# Reading a Nanobody Interface on Ribosomal Protein eL31

The target is the large ribosomal subunit protein eL31 from *Tetrahymena thermophila*.

Target sequence, numbered sequentially along the chain: MVKQEEKSIDTTVNLHKQCHKISFKKKAPRAIREIVAIAKKTMGTDDVRIDTELNKFIWSNGIRNIPRRVRVRLCKRKNEEEGAQSQFYTLVQHLQVDSYHGLLTEKTKAE

Starting nanobody (the binder), also numbered sequentially: EVQLVESGGGVVQPGGSLRLSCVASRIFGIINNMAWYRQTPGNQRDWLATIYIFGRTNYADSVKGRFTVSRDNAKNTVYLQMNSLRPEDTALYYCRDLVSGYWGQGTLVTVSS

The predicted pose of the binder on its target:
């Protein structure tokens, strides 16, 4: 059984590729759904929270105009809330970058 | 910063029902994971239920089967439907945004005959 601990991973999400079949006028909610799915898979938590700045970035051009790619930091943290059903949650933060070229998935120091 | 306003509290007889609302404002984007808590005088706030960003829910054993949390993302609103209310459900009810950690001001529910 792998011991859970706080950690952070930086990764790039290709929203164009992940959302290319969405013909509906709801691309921004779908982009968030895809980011949440990636965070769950990568960090192993059901409790995924979207940082305010990431939320703003995805929605910045309206519900139908999402960014093609986004660089995110997946921050797995102990859940110290009373009554919490999950011991860990993942906060997904926006990393503003000038270019996505050459960026790889990277483990970073836990915050 | 997000603002949360609870409403729908009031006085109800045992066995009755109430629906609480929590409206989030100053939000750009989709509301996040939200939770309901309650507090009686002299005690800590007790967690009741969490609703995740896309609708999955989790409940404290004390309210499971009687309370239902739901959300309407178009209205930035979370609801707590409370059925089969008991006198021990009397409390100040709060919603909380789990990303910011901010609380609403609370809405009072009183269950008495």
């Amino acid at each position: 059984m792998v011991k859970q601990e706080e950690k952070s991973i930086d990764t790039t999400v290709n929203l164009h590729k992940q959302c290319h079949k969405i013909s509906f006028k709801k691309k921004a909610p779908r982009a968030i759904r895809e980011i949440v799915a990636i965070a769950k898979k990568t960090m192993g938590t059901d409790d995924v929270r979207i940082d305010t700045e990431l939320n703003k970035f995805i929605w910045s051009n309206g519900i139908r105009n999402i960014p093609r790619r986004v660089r995110v930091r997946l921050c797995k943290r102990k859940n110290e809330e009373e009554g919490a059903q999950s011991q860990f949650y993942t906060l997904v933060q926006h990393l503003q970058v000038d270019s996505y070229h050459g960026l790889l998935t990277e483990k970073t120091k836990a915050e | 910063e997000v603002q949360l306003v609870e409403s729908g509290g009031g006085v109800v007889q045992p066995g009755g029902s109430l629906r609480l609302s929590c409206v989030a404002s100053r939000i750009f984007g989709i509301i996040n994971n939200m939770a309901w808590y309650r507090q009686t005088p002299g005690n800590q706030r007790d967690w009741l239920a969490t609703i995740y960003i896309f609708g999955r829910t989790n409940y404290a054993d004390s309210v499971k089967g009687r309370f239902t949390v739901s959300r309407d993302n178009a209205k930035n609103t979370v609801y707590l439907q409370m059925n089969s209310l008991r006198p021990e459900d009397t409390a100040l009810y709060y919603c909380r945004d789990l990303v910011s950690g901010y609380w609403g001001q609370g809405t009072l529910v009183t269950v008495s005959s």

Everything here is computed, not measured: the structures are predicted, and each verdict on binding is read from the predicted interface.

## CDR2 against the first helix

Round 1 made the mutation F54W in the binder's CDR2. Bottom line on F54W: poorer predicted binding, so the parent was kept. In the parent, F54 sat against I32, R33 and V36 on a target helix. W54 still touched R33 and V36 and reached K40 and V48 as well, but I32 was no longer among its neighbors. Over in CDR1, N32 lost its contact with the target's I50, and N33 lost its hydrogen bond to the target's D47. A likely reason is size: the larger ring may have fitted only at the expense of neighboring CDR1 contacts.

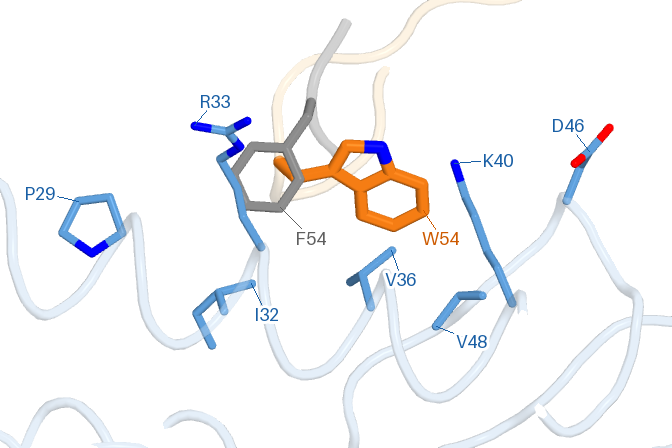
Close-up of F54W, with the old side chain in gray, the new one in orange and target residues P29, I32, R33, V36, K40, D46 and V48 in blue. Here and below, any dashes link polar atoms that lie close in one sampled model; the discussion ignores those that don't recur across predictions.

Round 2 returned to the same position with F54H. F54H on the binder: predicted binding down versus the parent, which again stayed in place. Of the three helix residues F54 had touched, H54 kept only V36. The same CDR1 contacts to I50 and D47 disappeared too. Histidine is smaller and more polar than phenylalanine, which probably suits this largely greasy patch less well.

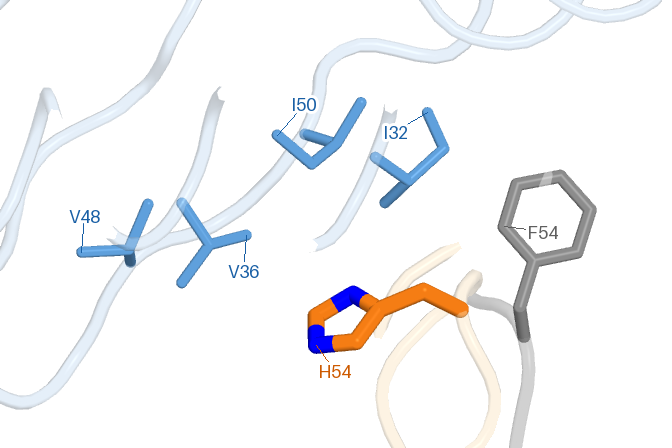
Close-up of F54H, with the old binder laid onto the new pose and target residues I32, V36, V48 and I50 drawn.

## CDR1 and CDR3 along the strand

Round 3 made the mutation N33Q in CDR1. Predicted binding of this binder to the target, given N33Q, dropped, and the parent did not change. N33 had used its side chain to hydrogen-bond D47 and the backbone of V48 on a target strand. Q33 kept both bonds, added one to the target's R49 and rested against that residue as well. The one listed loss was elsewhere, where the binder's W47 no longer touched the target's Q85. The extra contacts therefore do not explain the result. Glutamine's longer side chain may fit less comfortably here, but that is only an inference.

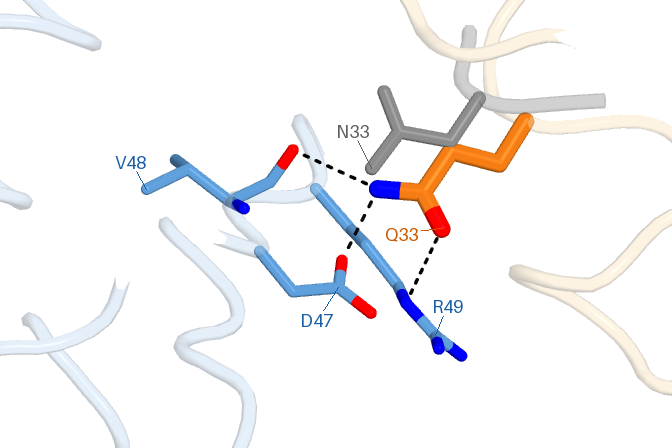
Close-up of N33Q beside target residues D47, V48 and R49.

Round 4 made the mutation V99L in CDR3. Bottom line on V99L: improved predicted binding, and this design became the new parent. V99 had rested against the target's R49, whereas L99 rested against I50, the next residue along the strand. Leucine is one carbon longer than valine and just as greasy, so the gain plausibly came from a better match with a hydrophobic neighbor.

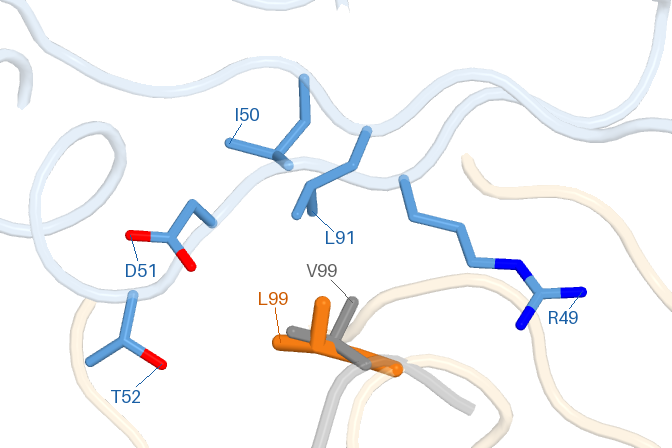
Close-up of V99L, with target residues R49, I50, D51, T52 and L91 drawn.

## The Q85 loop, and several sites at once

Round 5 made the mutation N58S in CDR2. N58S on the binder: predicted binding down versus the parent, so the V99L design was retained. N58 had touched Q85 in a target loop. S58 still touched it and also formed a hydrogen bond to it. On paper that looks like a gain, so the listed contacts do not account for the loss. This is a useful warning: a new hydrogen bond in a model does not guarantee a better predicted interface.

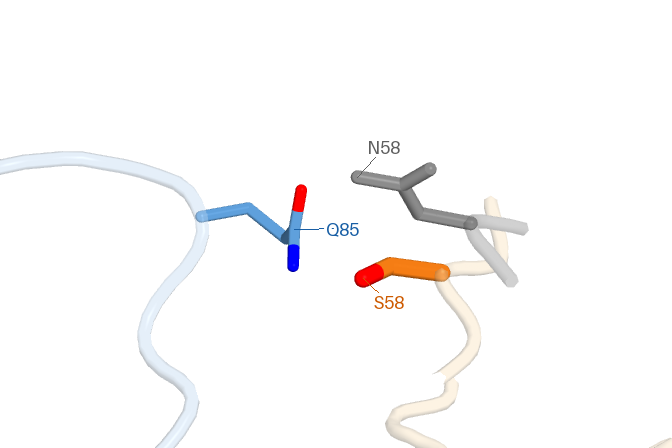
Close-up of N58S beside target residue Q85.

Round 6 combined four mutations: G29I in CDR1, F54L in CDR2, and R96H and L99K in CDR3. Predicted binding of this binder to the target, given G29I, F54L, R96H and L99K, dropped sharply, and the parent remained as it was. I29 found no lasting contact with the target. L54 lay against R33, V36 and A37, without the parent's contact to I32. H96 formed a hydrogen bond to the target's E81, which R96 had only grazed in this parent. K99 gave up leucine's greasy contact with I50 for a hydrogen bond to that residue's backbone. Meanwhile F28 and I30 both lost backbone hydrogen bonds to the target's N55, and F28 also left K56. With four changes made together, the blame cannot be assigned to any one of them.

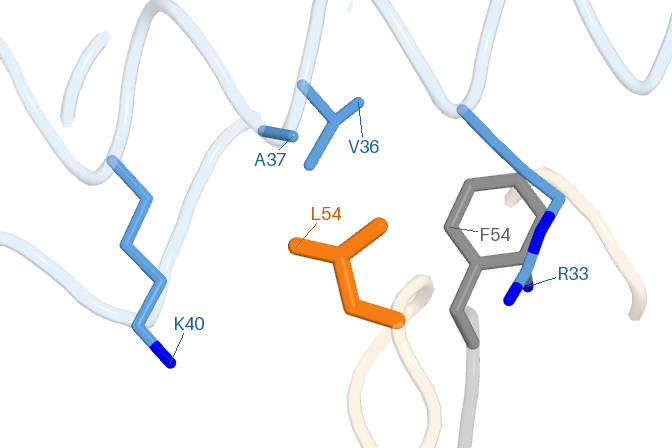
Close-up of F54L from this set, with the old binder laid onto the new pose and target residues R33, V36, A37 and K40 drawn.

Round 7 made the mutation F54M in CDR2. Bottom line on F54M: predicted binding about the same, so the parent was not replaced. M54 kept the contacts with R33 and V36 but not the one with I32, while its neighbor I53 gained a contact with the target's I50. Methionine is greasy and flexible, which may be why it could stand in for the aromatic ring without much cost.

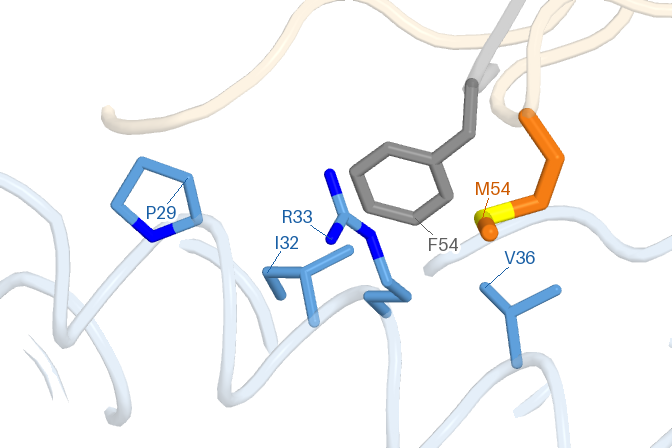
Close-up of F54M beside target residues P29, I32, R33 and V36.

## CDR1 beside N55, K56 and W59

Round 8 made the mutation F28I. F28I on the binder: predicted binding roughly flat versus the parent, which was kept. F28 had rested against the target's K56, and its backbone had made a hydrogen bond to N55. I28 kept the first contact and lost the second. Either greasy side chain could evidently lie along K56 in the model, and losing that single backbone bond was tolerated here.

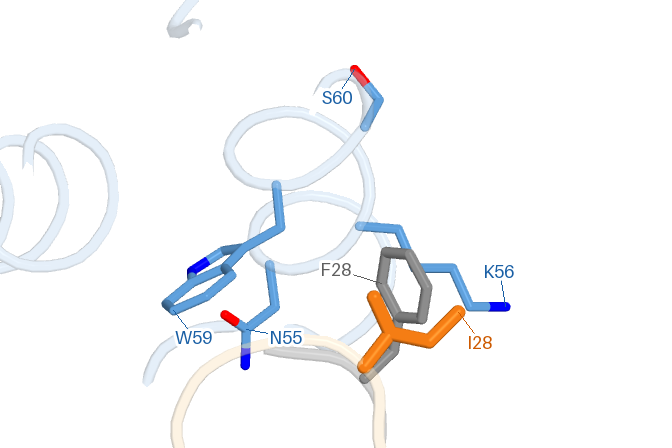
Close-up of F28I, with target residues N55, K56, W59 and S60 drawn.

Round 9 made the mutation G29L, one residue along. Predicted binding of this binder to the target, given G29L, dropped sharply, and the parent stayed. G29 had only light contact with N55 and W59. L29 settled against W59, a greasy contact that looks attractive by itself. Yet the backbone hydrogen bonds from both F28 and I30 to N55 were lost. Glycine has no side chain beyond a hydrogen, so the likeliest reading is that leucine's bulk disturbed how this stretch of CDR1 sat on the target.

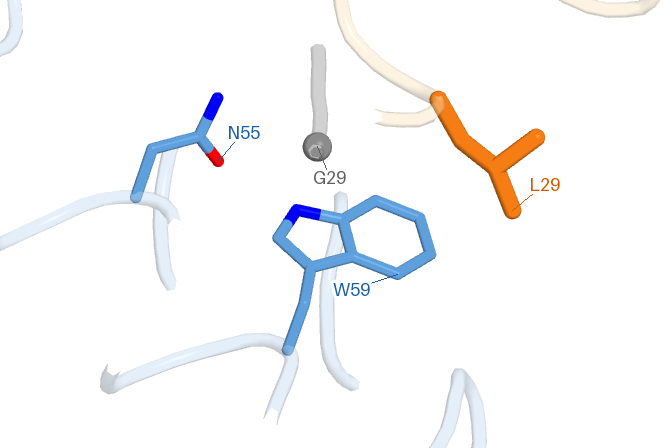
Close-up of G29L beside target residues N55 and W59.

## CDR3 between R49 and E81

Round 10 made the mutation L98W in CDR3. Bottom line on L98W: improved predicted binding, and this design became the new parent. L98 had contributed a backbone hydrogen bond to the target's R49. W98 kept that bond, spread across D47, R49 and E81, and added a hydrogen bond to E81. Nearby, the binder's Y37 also bonded to E81, and W47 moved from Q85 to E82. One less welcome change was the binder's own D46 coming close to E82, which is also negative. The gain probably reflects tryptophan's size, which lets one side chain cover several target residues.

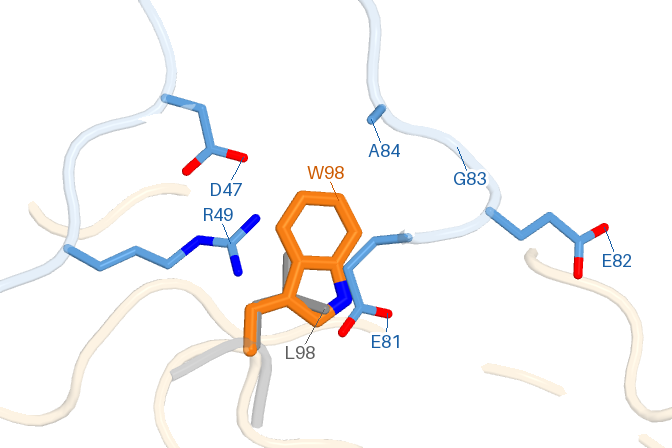
Close-up of L98W, with target residues D47, R49, E81, E82, G83 and A84 drawn.

Round 11 combined four mutations: F28I and N33D in CDR1, F54M in CDR2 and R96K in CDR3. F28I, N33D, F54M and R96K on the binder: predicted binding up versus the parent, and the combination was carried forward. I28 kept its contact with K56. D33 exchanged the bonds to D47 and V48 for a salt bridge with R49, at the price of sitting near D47, a like charge. M54 rested against R33 and V36, and K96 preserved the salt bridge to E81. The hydrogen bonds from Y37 and W98 to E81 were lost. F28I and F54M had each been about neutral alone in an earlier parent, but N33D and R96K had not been tried singly, so the source of the gain stays open.

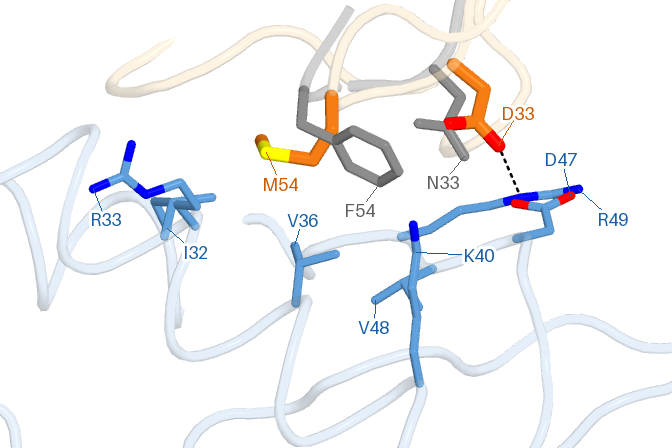
Close-up of F54M and N33D, with target residues I32, R33, V36, K40, D47, V48 and R49 drawn.

Round 12 made the mutation W98R. Predicted binding of this binder to the target, given W98R, dropped sharply, and the parent was unchanged. W98 had rested against R49, E81 and A84, with its backbone bonded to R49. With R98, the model did not settle on a placement that could be trusted, so its contacts cannot be read. Arginine might have paired with E81, but it would also have brought positive charge near R49, a plausible source of trouble.

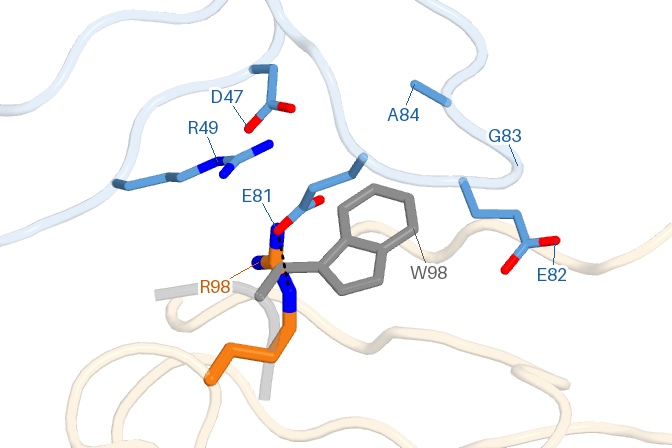
Close-up of W98R, with target residues D47, R49, E81, E82, G83 and A84 drawn.

## Around D47 and I50

Round 13 made the mutation Y52L in CDR2. Bottom line on Y52L: predicted binding about the same, so the parent was kept. Y52 had rested against the target's D47, and L52 did likewise. Around it, the binder's R56 gained a salt bridge with the target's D46, while N58 lost its hydrogen bond to Q85. These changes may simply have offset one another.

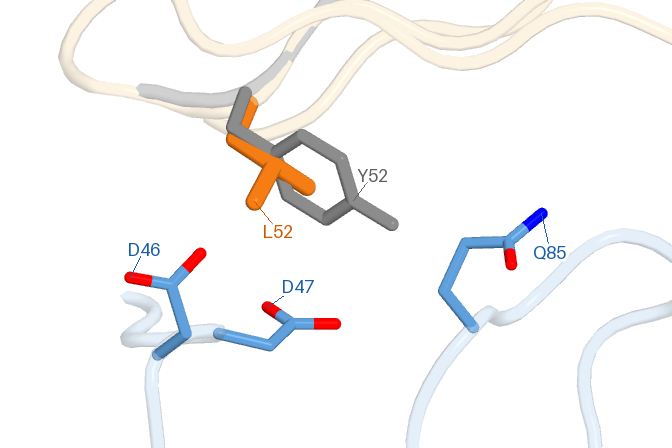
Close-up of Y52L beside target residues D46, D47 and Q85.

Round 14 made the mutation L99F in CDR3. L99F on the binder: predicted binding far down versus the parent, which stayed in place. L99 had touched only I50. F99 touched R49, I50, D51 and L91, and R56 even gained a salt bridge with D47. Against that, I30 lost I32, and N32 lost its contacts with R49 and I50. The bulkier ring may have crowded CDR1, so that more contacts at one position came with a poorer overall fit.

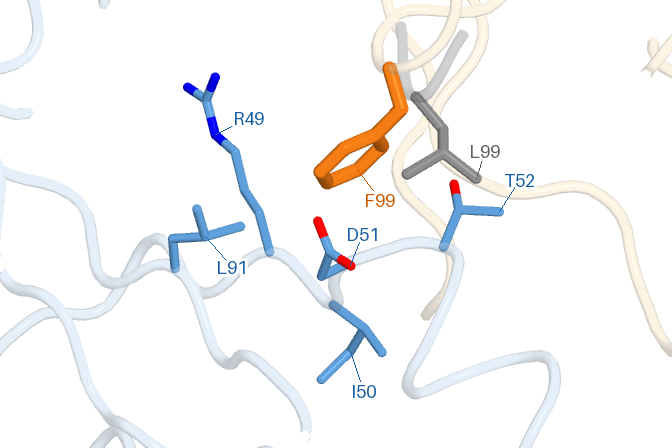
Close-up of L99F, with the old binder laid onto the new pose and target residues R49, I50, D51, T52 and L91 drawn.

## CDR1 and CDR3 revisited

Round 15 combined I28P, N58S, K96R and W98L. Predicted binding of this binder to the target, given I28P, N58S, K96R and W98L, dropped, and the parent was retained. P28 touched T52, N55 and K56, more than I28 had. S58 kept both its contact and its hydrogen bond with Q85. R96, however, had no lasting contact with the target, so the salt bridge to E81 was gone. L98 kept the backbone bond to R49 but touched only E81, not R49 or A84. The narrower reach of L98 and the lost salt bridge are both plausible contributors, though the combination cannot separate them.

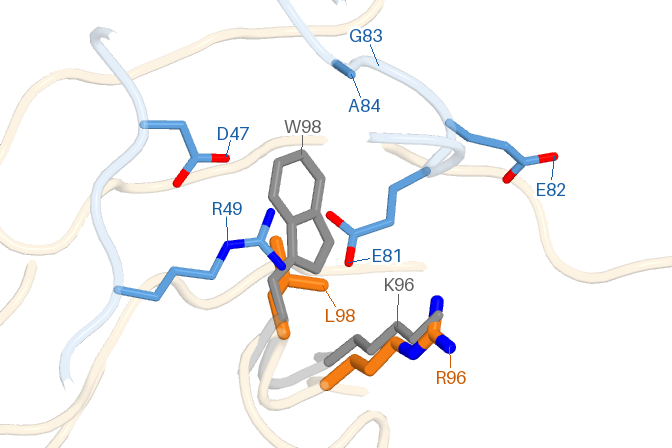
Close-up of W98L and K96R, with target residues D47, R49, E81, E82, G83 and A84 drawn.

Round 16 made the mutation I28Y in CDR1. Bottom line on I28Y: much poorer predicted binding, and the parent held. Y28 still rested against K56 and regained a backbone hydrogen bond to N55, while L99 gained a contact with D51. Nothing in these contacts explains so large a drop. Size alone is a weak explanation too, since phenylalanine had been acceptable here in an earlier parent.

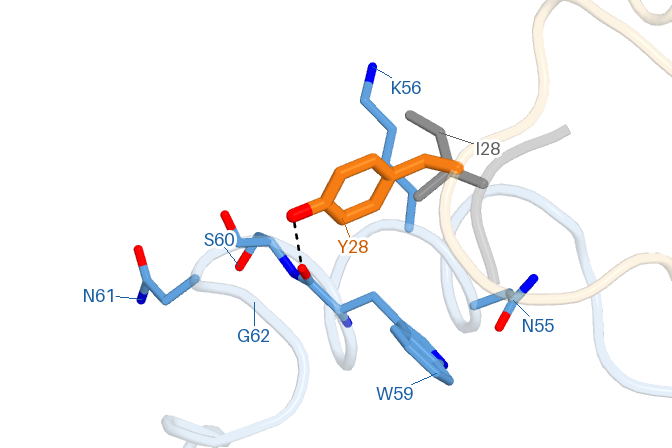
Close-up of I28Y, with target residues N55, K56, W59, S60, N61 and G62 drawn.

The best design overall was therefore the one from round 11, with predicted binding far better than the start. It carries F28I, N33D, F54M, R96K, L98W and V99L.

Final binder sequence: EVQLVESGGGVVQPGGSLRLSCVASRIIGIINDMAWYRQTPGNQRDWLATIYIMGRTNYADSVKGRFTVSRDNAKNTVYLQMNSLRPEDTALYYCKDWLSGYWGQGTLVTVSS

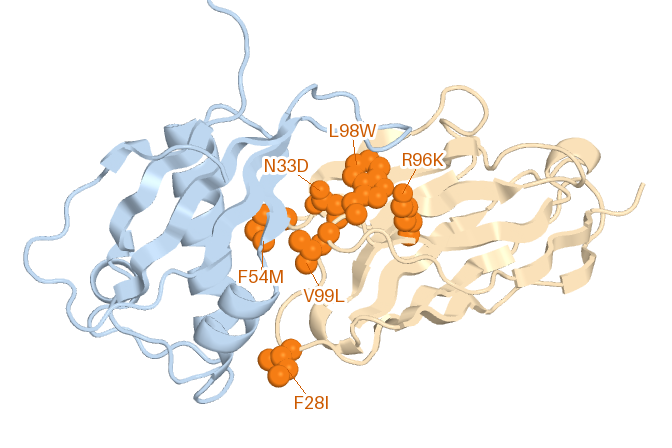
The whole final complex, target in pale blue and binder in pale orange, with side chains that differ from the start shown as orange spheres.

## What this target wants from a binder

The predictions favor a CDR3 that covers the strand and the acidic loop together. At position 98 they favor a broad aromatic: tryptophan improved on leucine, while arginine was much worse. At 99 they favor a mid-sized greasy side chain against I50. Leucine beat valine, phenylalanine was much worse, and lysine appeared only in a losing combination. At 96, a positive charge facing E81 makes sense, and lysine held that salt bridge in the best design, though its own effect was never isolated.

In CDR2, position 54 wants a greasy side chain against the helix at R33 and V36. Phenylalanine and methionine were about equal, while tryptophan and histidine were worse. Position 58 is best left as asparagine beside Q85, and position 52 tolerated either tyrosine or leucine.

In CDR1, the predictions favor leaving glycine at 29 and a plain greasy residue at 28, where tyrosine was much worse. At 33, a compact polar or acidic side chain near D47 and R49 is the best guess: glutamine was worse, and aspartate won only as part of a set.

The broader lesson is to avoid bulk where CDR1 meets the target, and positive charge beside R49. It is also wise not to judge a mutation by its contact list alone, because several rounds added contacts and still lost predicted binding.